The starting design was a 93-residue helical minibinder set against a type II toxin-antitoxin system RelE/ParE family toxin from Oxalobacteraceae.

Target sequence: MARLVVLKSAAADFKELRSDFQARHAAAPCEQFTSDFRQLFADLKAYPDGGAPIEAARDLGLDVRQRLCHDIRVVYHHDRAHGIVYIRMFLPTRRDFLSHLTARILRPDF

Starting binder sequence: SEEEEFLRRARAIYAEFREELRRVRNDYEALRAFKPRFLAALAAVKAEAERKGLDSEDVAAIIRAFEDMALLVEMLLQKLREEGGIPEDDDDQ

Backbone model:
Amino acid sequence: MARLVVLKSAAADFKELRSDFQARHAAAPCEQFTSDFRQLFADLKAYPDGGAPIEAARDLGLDVRQRLCHDIRVVYHHDRAHGIVYIRMFLPTRRDFLSHLTARILRPDF
Amino acid sequence: SEEEEFLRRARAIYAEFREELRRVRNDYEALRAFKPRFLAALAAVKAEAERKGLDSEDVAAIIRAFEDMALLVEMLLQKLREEGGIPEDDDDQ
């Protein structure tokens, strides 16, 4: 239905989070992780408005939504005019949320 | 070109705010003051791009960077409120 585009910054997020998961888990859980995200992306293409609105984004006038998978928040927006779902970032939801958010903010431009 | 000049300015503005954010990220009151100034910059950058008809991929990317930073700032503020137990102002008489 909709096309799905993972923006470069989000792809970097996902690679880091998947690598962290792979470092802590055996092969079968890692395969389940990959399969679960593949299914989530398929769901987003079929039901682009199915994710929950983000309250913080509402105050900013941003129409972005979220889905949760493996304690990772997938932040996206739906370009209805062009039928595209843009994945903007992946954020962990655990206690390390603030440290990861801070690290993202501080990431060098280069 | 007009687009190149816009991108240079927008990226410079973004970098200045990002450096300030580095300094204030753990200071709730400073971050509260940071937010409206950054939102004003985002609004100005979007308005300039619209006024000048700038809609290239590079222009879209810098605007998305501003938007994503604004969202991250708001999430950070909300998290600091929760950890500090800071209530929203509500003056009941």

Binder helix 3 formed most of the interface. Its L71, L72, M75 and L76 met a largely nonpolar target surface, while E67 and D68 formed salt bridges with target R88. From helix 1, R18 hydrogen-bonded to the target backbone at I105 and R107. All structures and effects described here are a model's predictions, plausible but untested by experiment.

## R22K and L72K

The design combining R22K and L72K scored below the start, which served as the initial reference. Residue 22 let go of target L106, and K72 exchanged target L91 and L101 for I105 as the binder shifted. A charge among nonpolar side chains was a plausible cost.

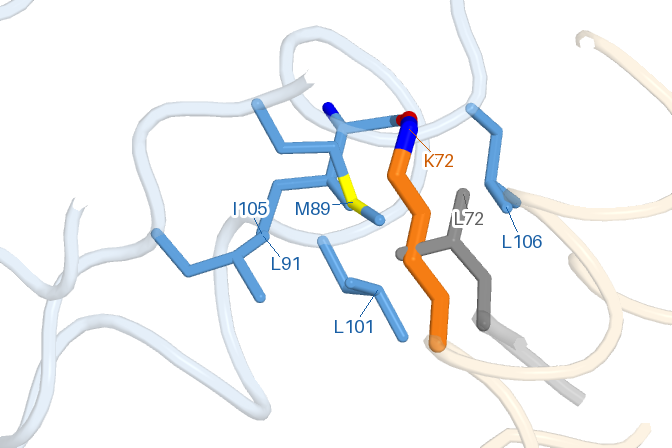
L72K is shown with the old side chain in gray, the new in orange, and target M89, L91, L101, I105 and L106 in blue. Dashes in these pictures mark polar contacts in a single prediction; the description keeps to bonds found in a majority of the models.

## R18E and L71P

With R18E and L71P, predicted affinity fell sharply. The model could not place this binder reliably. Glutamate cannot donate arginine's hydrogen bonds, and proline probably disrupted helix 3 where L71 had met target A56, A57 and L60.

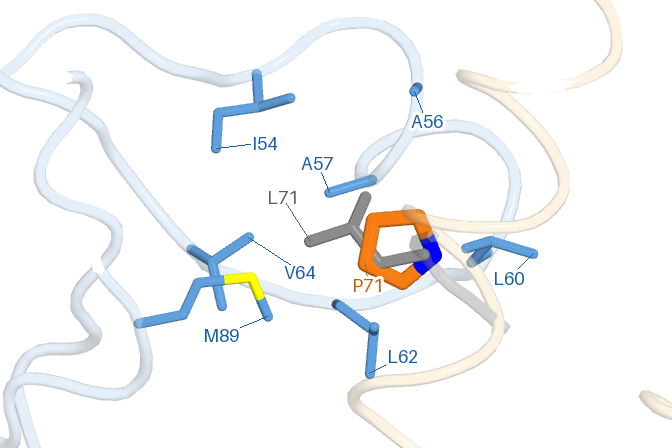
L71P is overlaid on the earlier pose, near target A56, A57 and L60.

## R22E and L72Y

R22E with L72Y made the design far less likely to bind, by the model. E22 still touched target L106, but Y72 left target M89 and L91 and lay against L101 and I105. The larger ring may have fitted poorly, although the charge reversal could also have contributed.

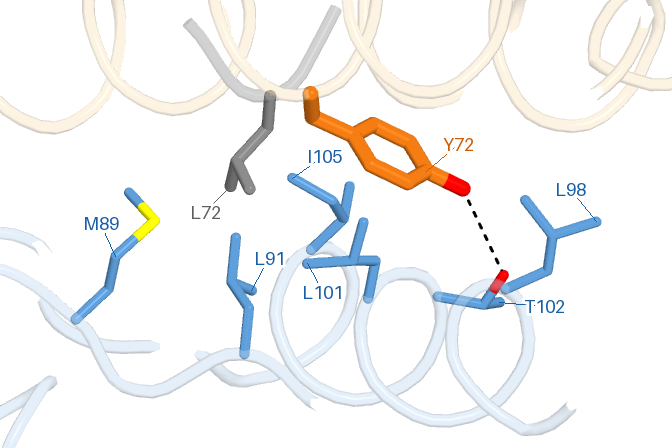
L72Y appears among target M89, L91, L101 and I105.

## M75Q

The modelled interface deteriorated greatly with M75Q alone. Methionine had rested against target I54 and L91; glutamine met F97 and L98 in a shifted pose. Its polar amide was probably ill suited to either hydrophobic patch.

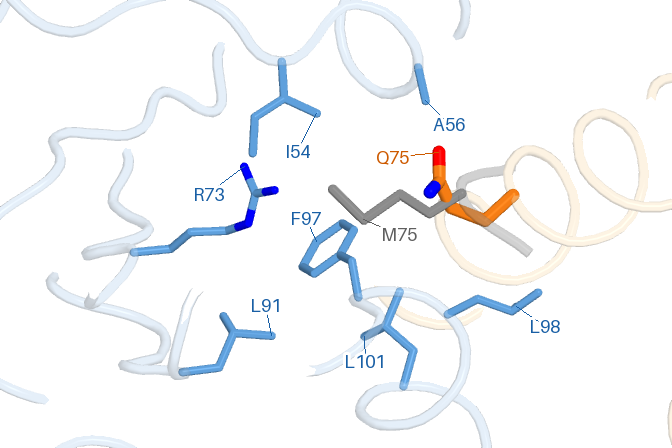
M75Q is drawn with target I54, L91, F97 and L98.

## L71I and Q78R

Predicted affinity rose with L71I and Q78R. Where Q78 had only grazed target A56, R78 lay against E55 and A56 and formed a salt bridge with D59, suggesting useful charge pairing. The pose shifted, and residue 71 traded target A56 and L60 for L62 and L101 while keeping A57. Both mutations entered the new reference.

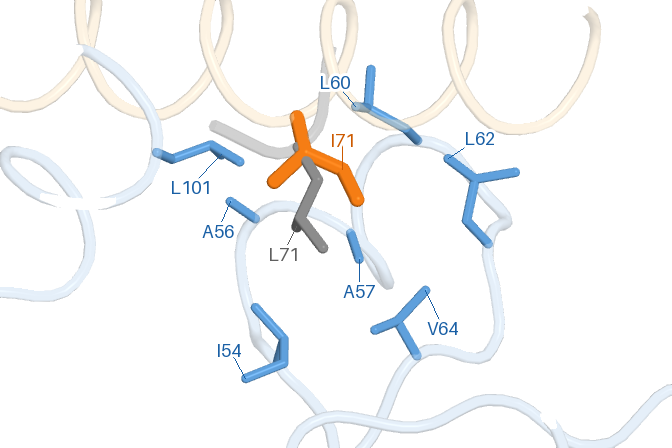
L71I is shown beside target A56, A57, L60, L62 and L101.

## R64F

R64F was expected to enhance affinity, and was carried forward. Phenylalanine preserved the contacts with target L7 and R88, including a backbone hydrogen bond to R88, and added H77 and Y86. The gain probably came from nonpolar packing against these rings, perhaps helped by removing a positive charge beside target R88.

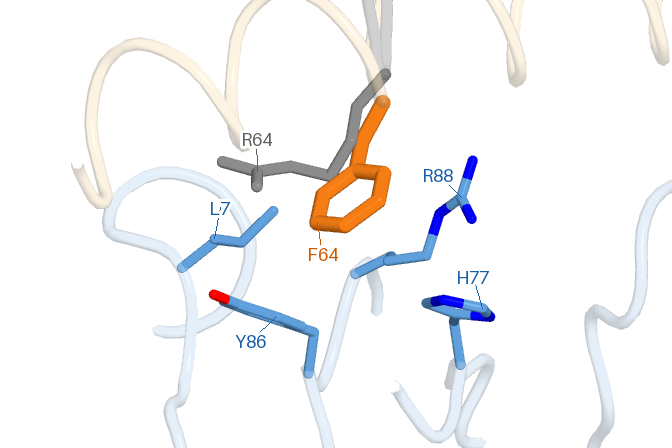
R64F sits among target L7, H77, Y86 and R88.

## E67A and D68W

The design with E67A and D68W scored far below the reference. Both salt bridges to target R88 disappeared, as did its backbone hydrogen bond with binder F64. W68 reached target V64, V75, F97 and L101, but this packing apparently could not compensate.

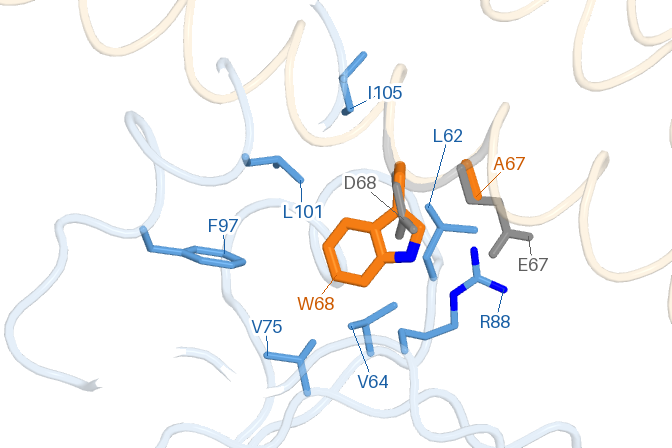
E67A and D68W appear with target L62, V64, V75, R88 and F97.

## F64L and E67D

F64L and E67D left predicted affinity about level, and neither was retained. Leucine lost target L7 but still met H77, Y86 and R88. The shorter D67 kept target L62 without bridging to R88, suggesting that this salt bridge was dispensable while binder D68 remained.

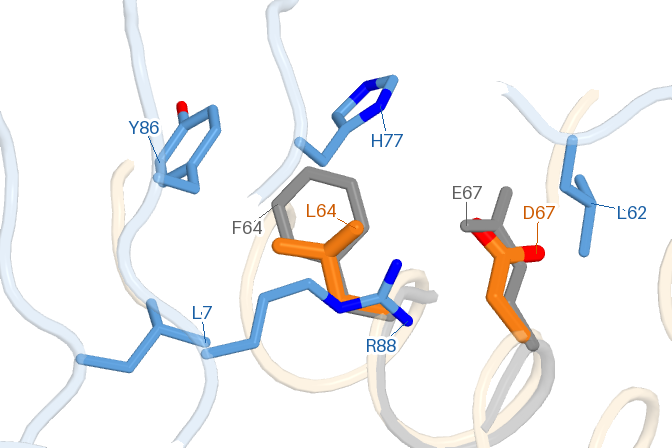
F64L and E67D are drawn with target L7, L62, H77, Y86 and R88.

## I71L

The reversion I71L scored about the same as the reference, which kept isoleucine. Leucine retained target A57 and exchanged L62 for A56, F97 and L101. Either aliphatic side chain seemed adequate, hinting that Q78R had mattered more in their joint gain.

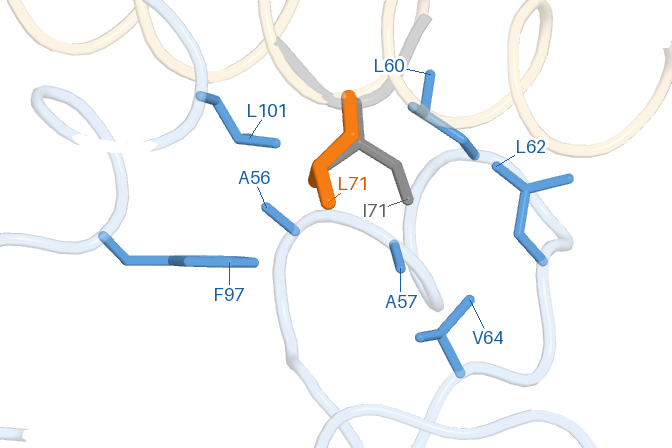
I71L is shown near target A56, A57, L62, F97 and L101.

## R22K

R22K alone made little difference to expected affinity and was set aside. Lysine stayed against target L106 but lost arginine's hydrogen bonds to the backbone of L106 and R107. This tolerance pointed to L72K as the liability in the first design, though the background had since changed.

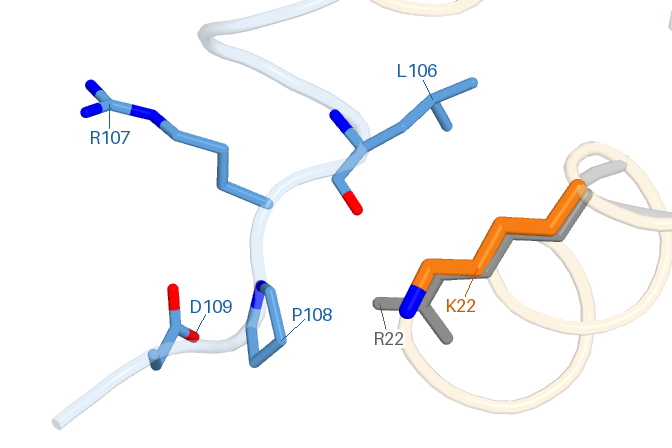
R22K lies beside target L106, R107, P108 and D109.

## L21V

With L21V, the design was about as likely to bind, by the model, and the reference stood. Valine still reached target L106, so leucine's extra length appeared unnecessary.

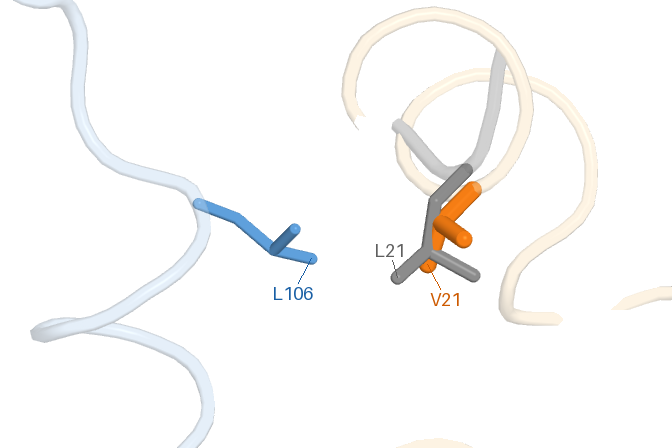
L21V is drawn with target L106.

## F64I and E67V

Together, F64I and E67V were expected to reduce affinity. The binder adopted a different pose: residue 64 left target H77, Y86 and R88 for I105, while residue 67 lost its salt bridge and merely brushed target L98. Both new side chains are β-branched and less favorable in helices, but the rearrangement obscured their separate effects.

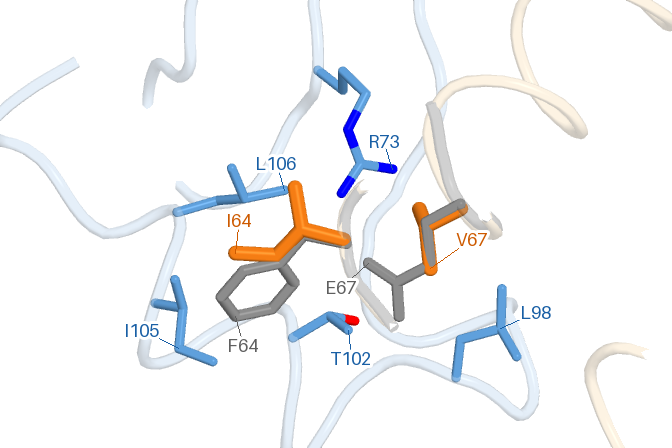
F64I and E67V appear near target L98 and I105, with the old binder overlaid on the new pose.

## F64Q and E67D

Predicted affinity fell with F64Q and E67D. Q64 kept phenylalanine's neighbors and added a hydrogen bond to target H77, while D67 again lost the bridge to target R88. Because E67D had been tolerated alongside leucine, glutamine was the likely cause, suggesting a preference for nonpolar side chains at 64.

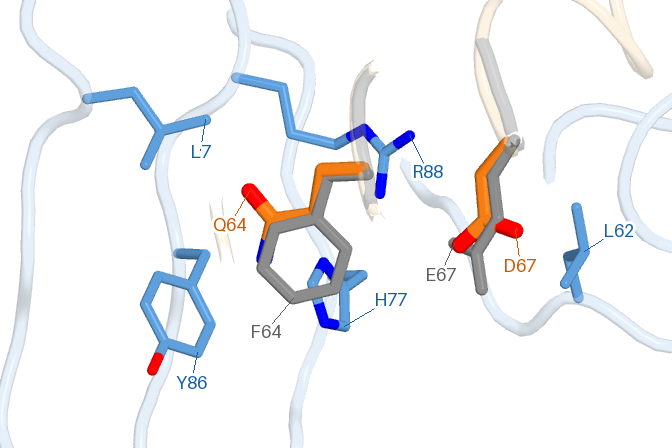
F64Q and E67D are shown with target L7, L62, H77, Y86 and R88.

## L76F and R78G

The design carrying L76F and R78G scored roughly level with the reference and did not replace it. F76 extended its contacts from target L98 to T102 and L106, whereas G78 gave up target A56 and the D59 salt bridge. A gain may have offset a loss, or both effects may have been small.

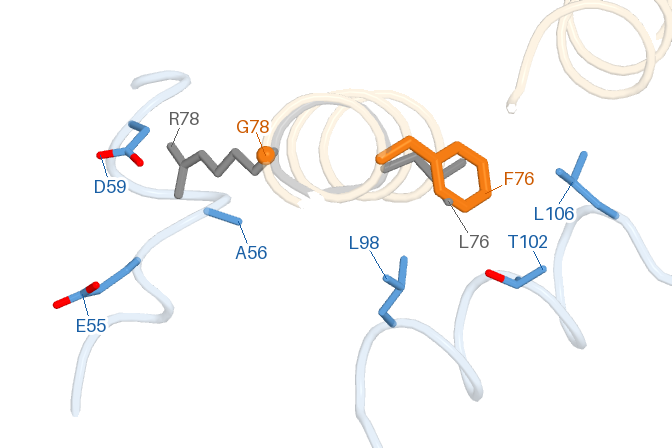
L76F and R78G appear with target A56, D59, L98, T102 and L106.

## R18Y and K79V

The modelled interface deteriorated with R18Y and K79V. Residue 18 exchanged a salt bridge to target D109 for packing and backbone hydrogen bonds at I105 and R107, while V79 touched target F97 as well as L98. The binder shifted, separating its L21 from target L106 and its A60 from target Y86. These losses may have outweighed the new contacts.

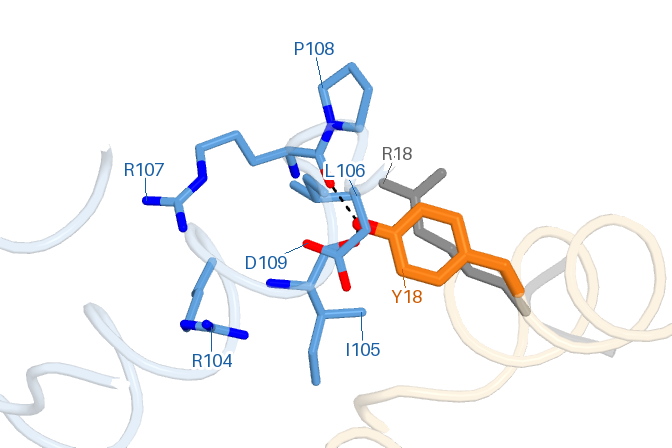
R18Y is drawn beside target I105, R107 and D109.

## A61E and M75L

A61E with M75L scored above the reference, and both were kept. A61 had scarcely reached target L7; glutamate rested against it and hydrogen-bonded to the side chain and backbone of target S9. L75 retained methionine's contacts with target A56, F97 and L98. The new hydrogen bonds offered the clearer explanation, although neither mutation was tested alone.

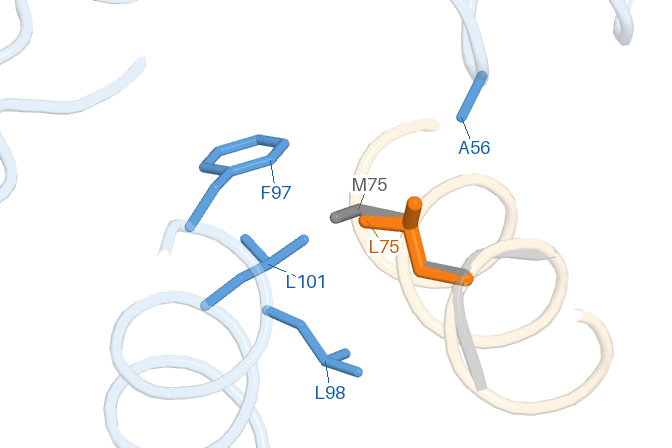
M75L sits among target A56, F97, L98 and L101.

## D68S and L72I

Predicted affinity dropped steeply with D68S and L72I. Serine touched target I105 but lost aspartate's salt bridge to R88 and contact with M89. I72 kept target L101, T102 and I105 but no longer reached L106. Lost charge pairing, altered packing or both could have been responsible.

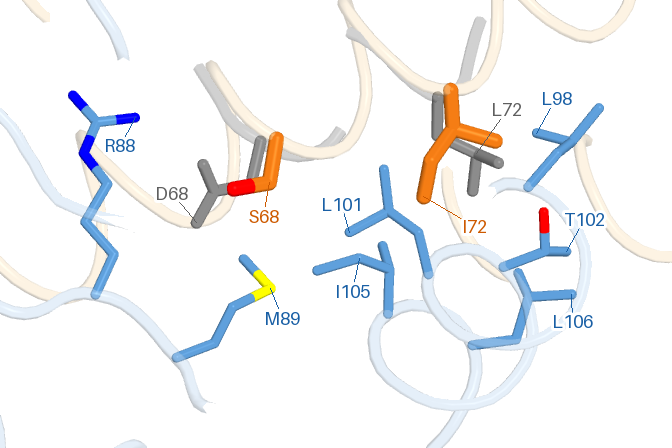
D68S and L72I are shown with target R88, M89, L101, I105 and L106.

## The final design and the target's preferences

The best design carried A61E, R64F, L71I, M75L and Q78R. It scored far above the start, with a confidently predicted interface.

Final binder sequence: SEEEEFLRRARAIYAEFREELRRVRNDYEALRAFKPRFLAALAAVKAEAERKGLDSEDVAEIIFAFEDMAILVELLLRKLREEGGIPEDDDDQ

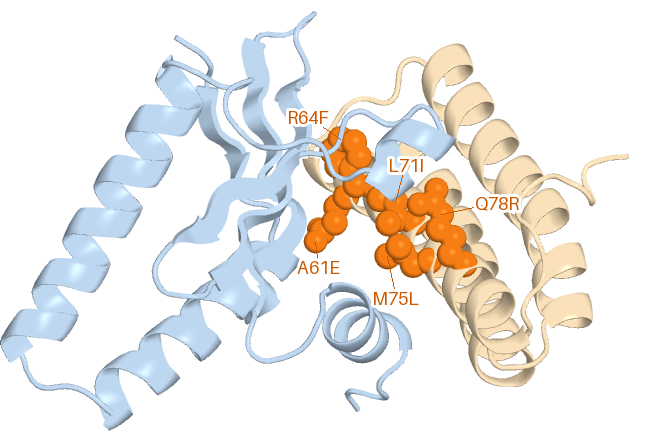
The final complex shows the target in pale blue, the binder in pale orange, and side chains that differ from the start as orange spheres.

The predictions favored a binder whose helix 3 presented nonpolar side chains interspersed with polar anchors. Phenylalanine at 64 suited target H77 and Y86, with leucine tolerated. Leucine or isoleucine served at 71, leucine at 72, and leucine or methionine at 75. The favored polar residues, all inferred from paired mutations, were glutamate at 61 for target S9, aspartate at 68 for target R88 and, less certainly, arginine at 78 for target D59. On helix 1, arginine was best retained at 18, while 21 and 22 accepted conservative changes.

The model most clearly disfavored glutamine at 75 and glutamine or arginine at 64. Designs also fared worse when they included proline at 71, replaced L72, removed the acid at 68, or placed β-branched residues at both 64 and 67.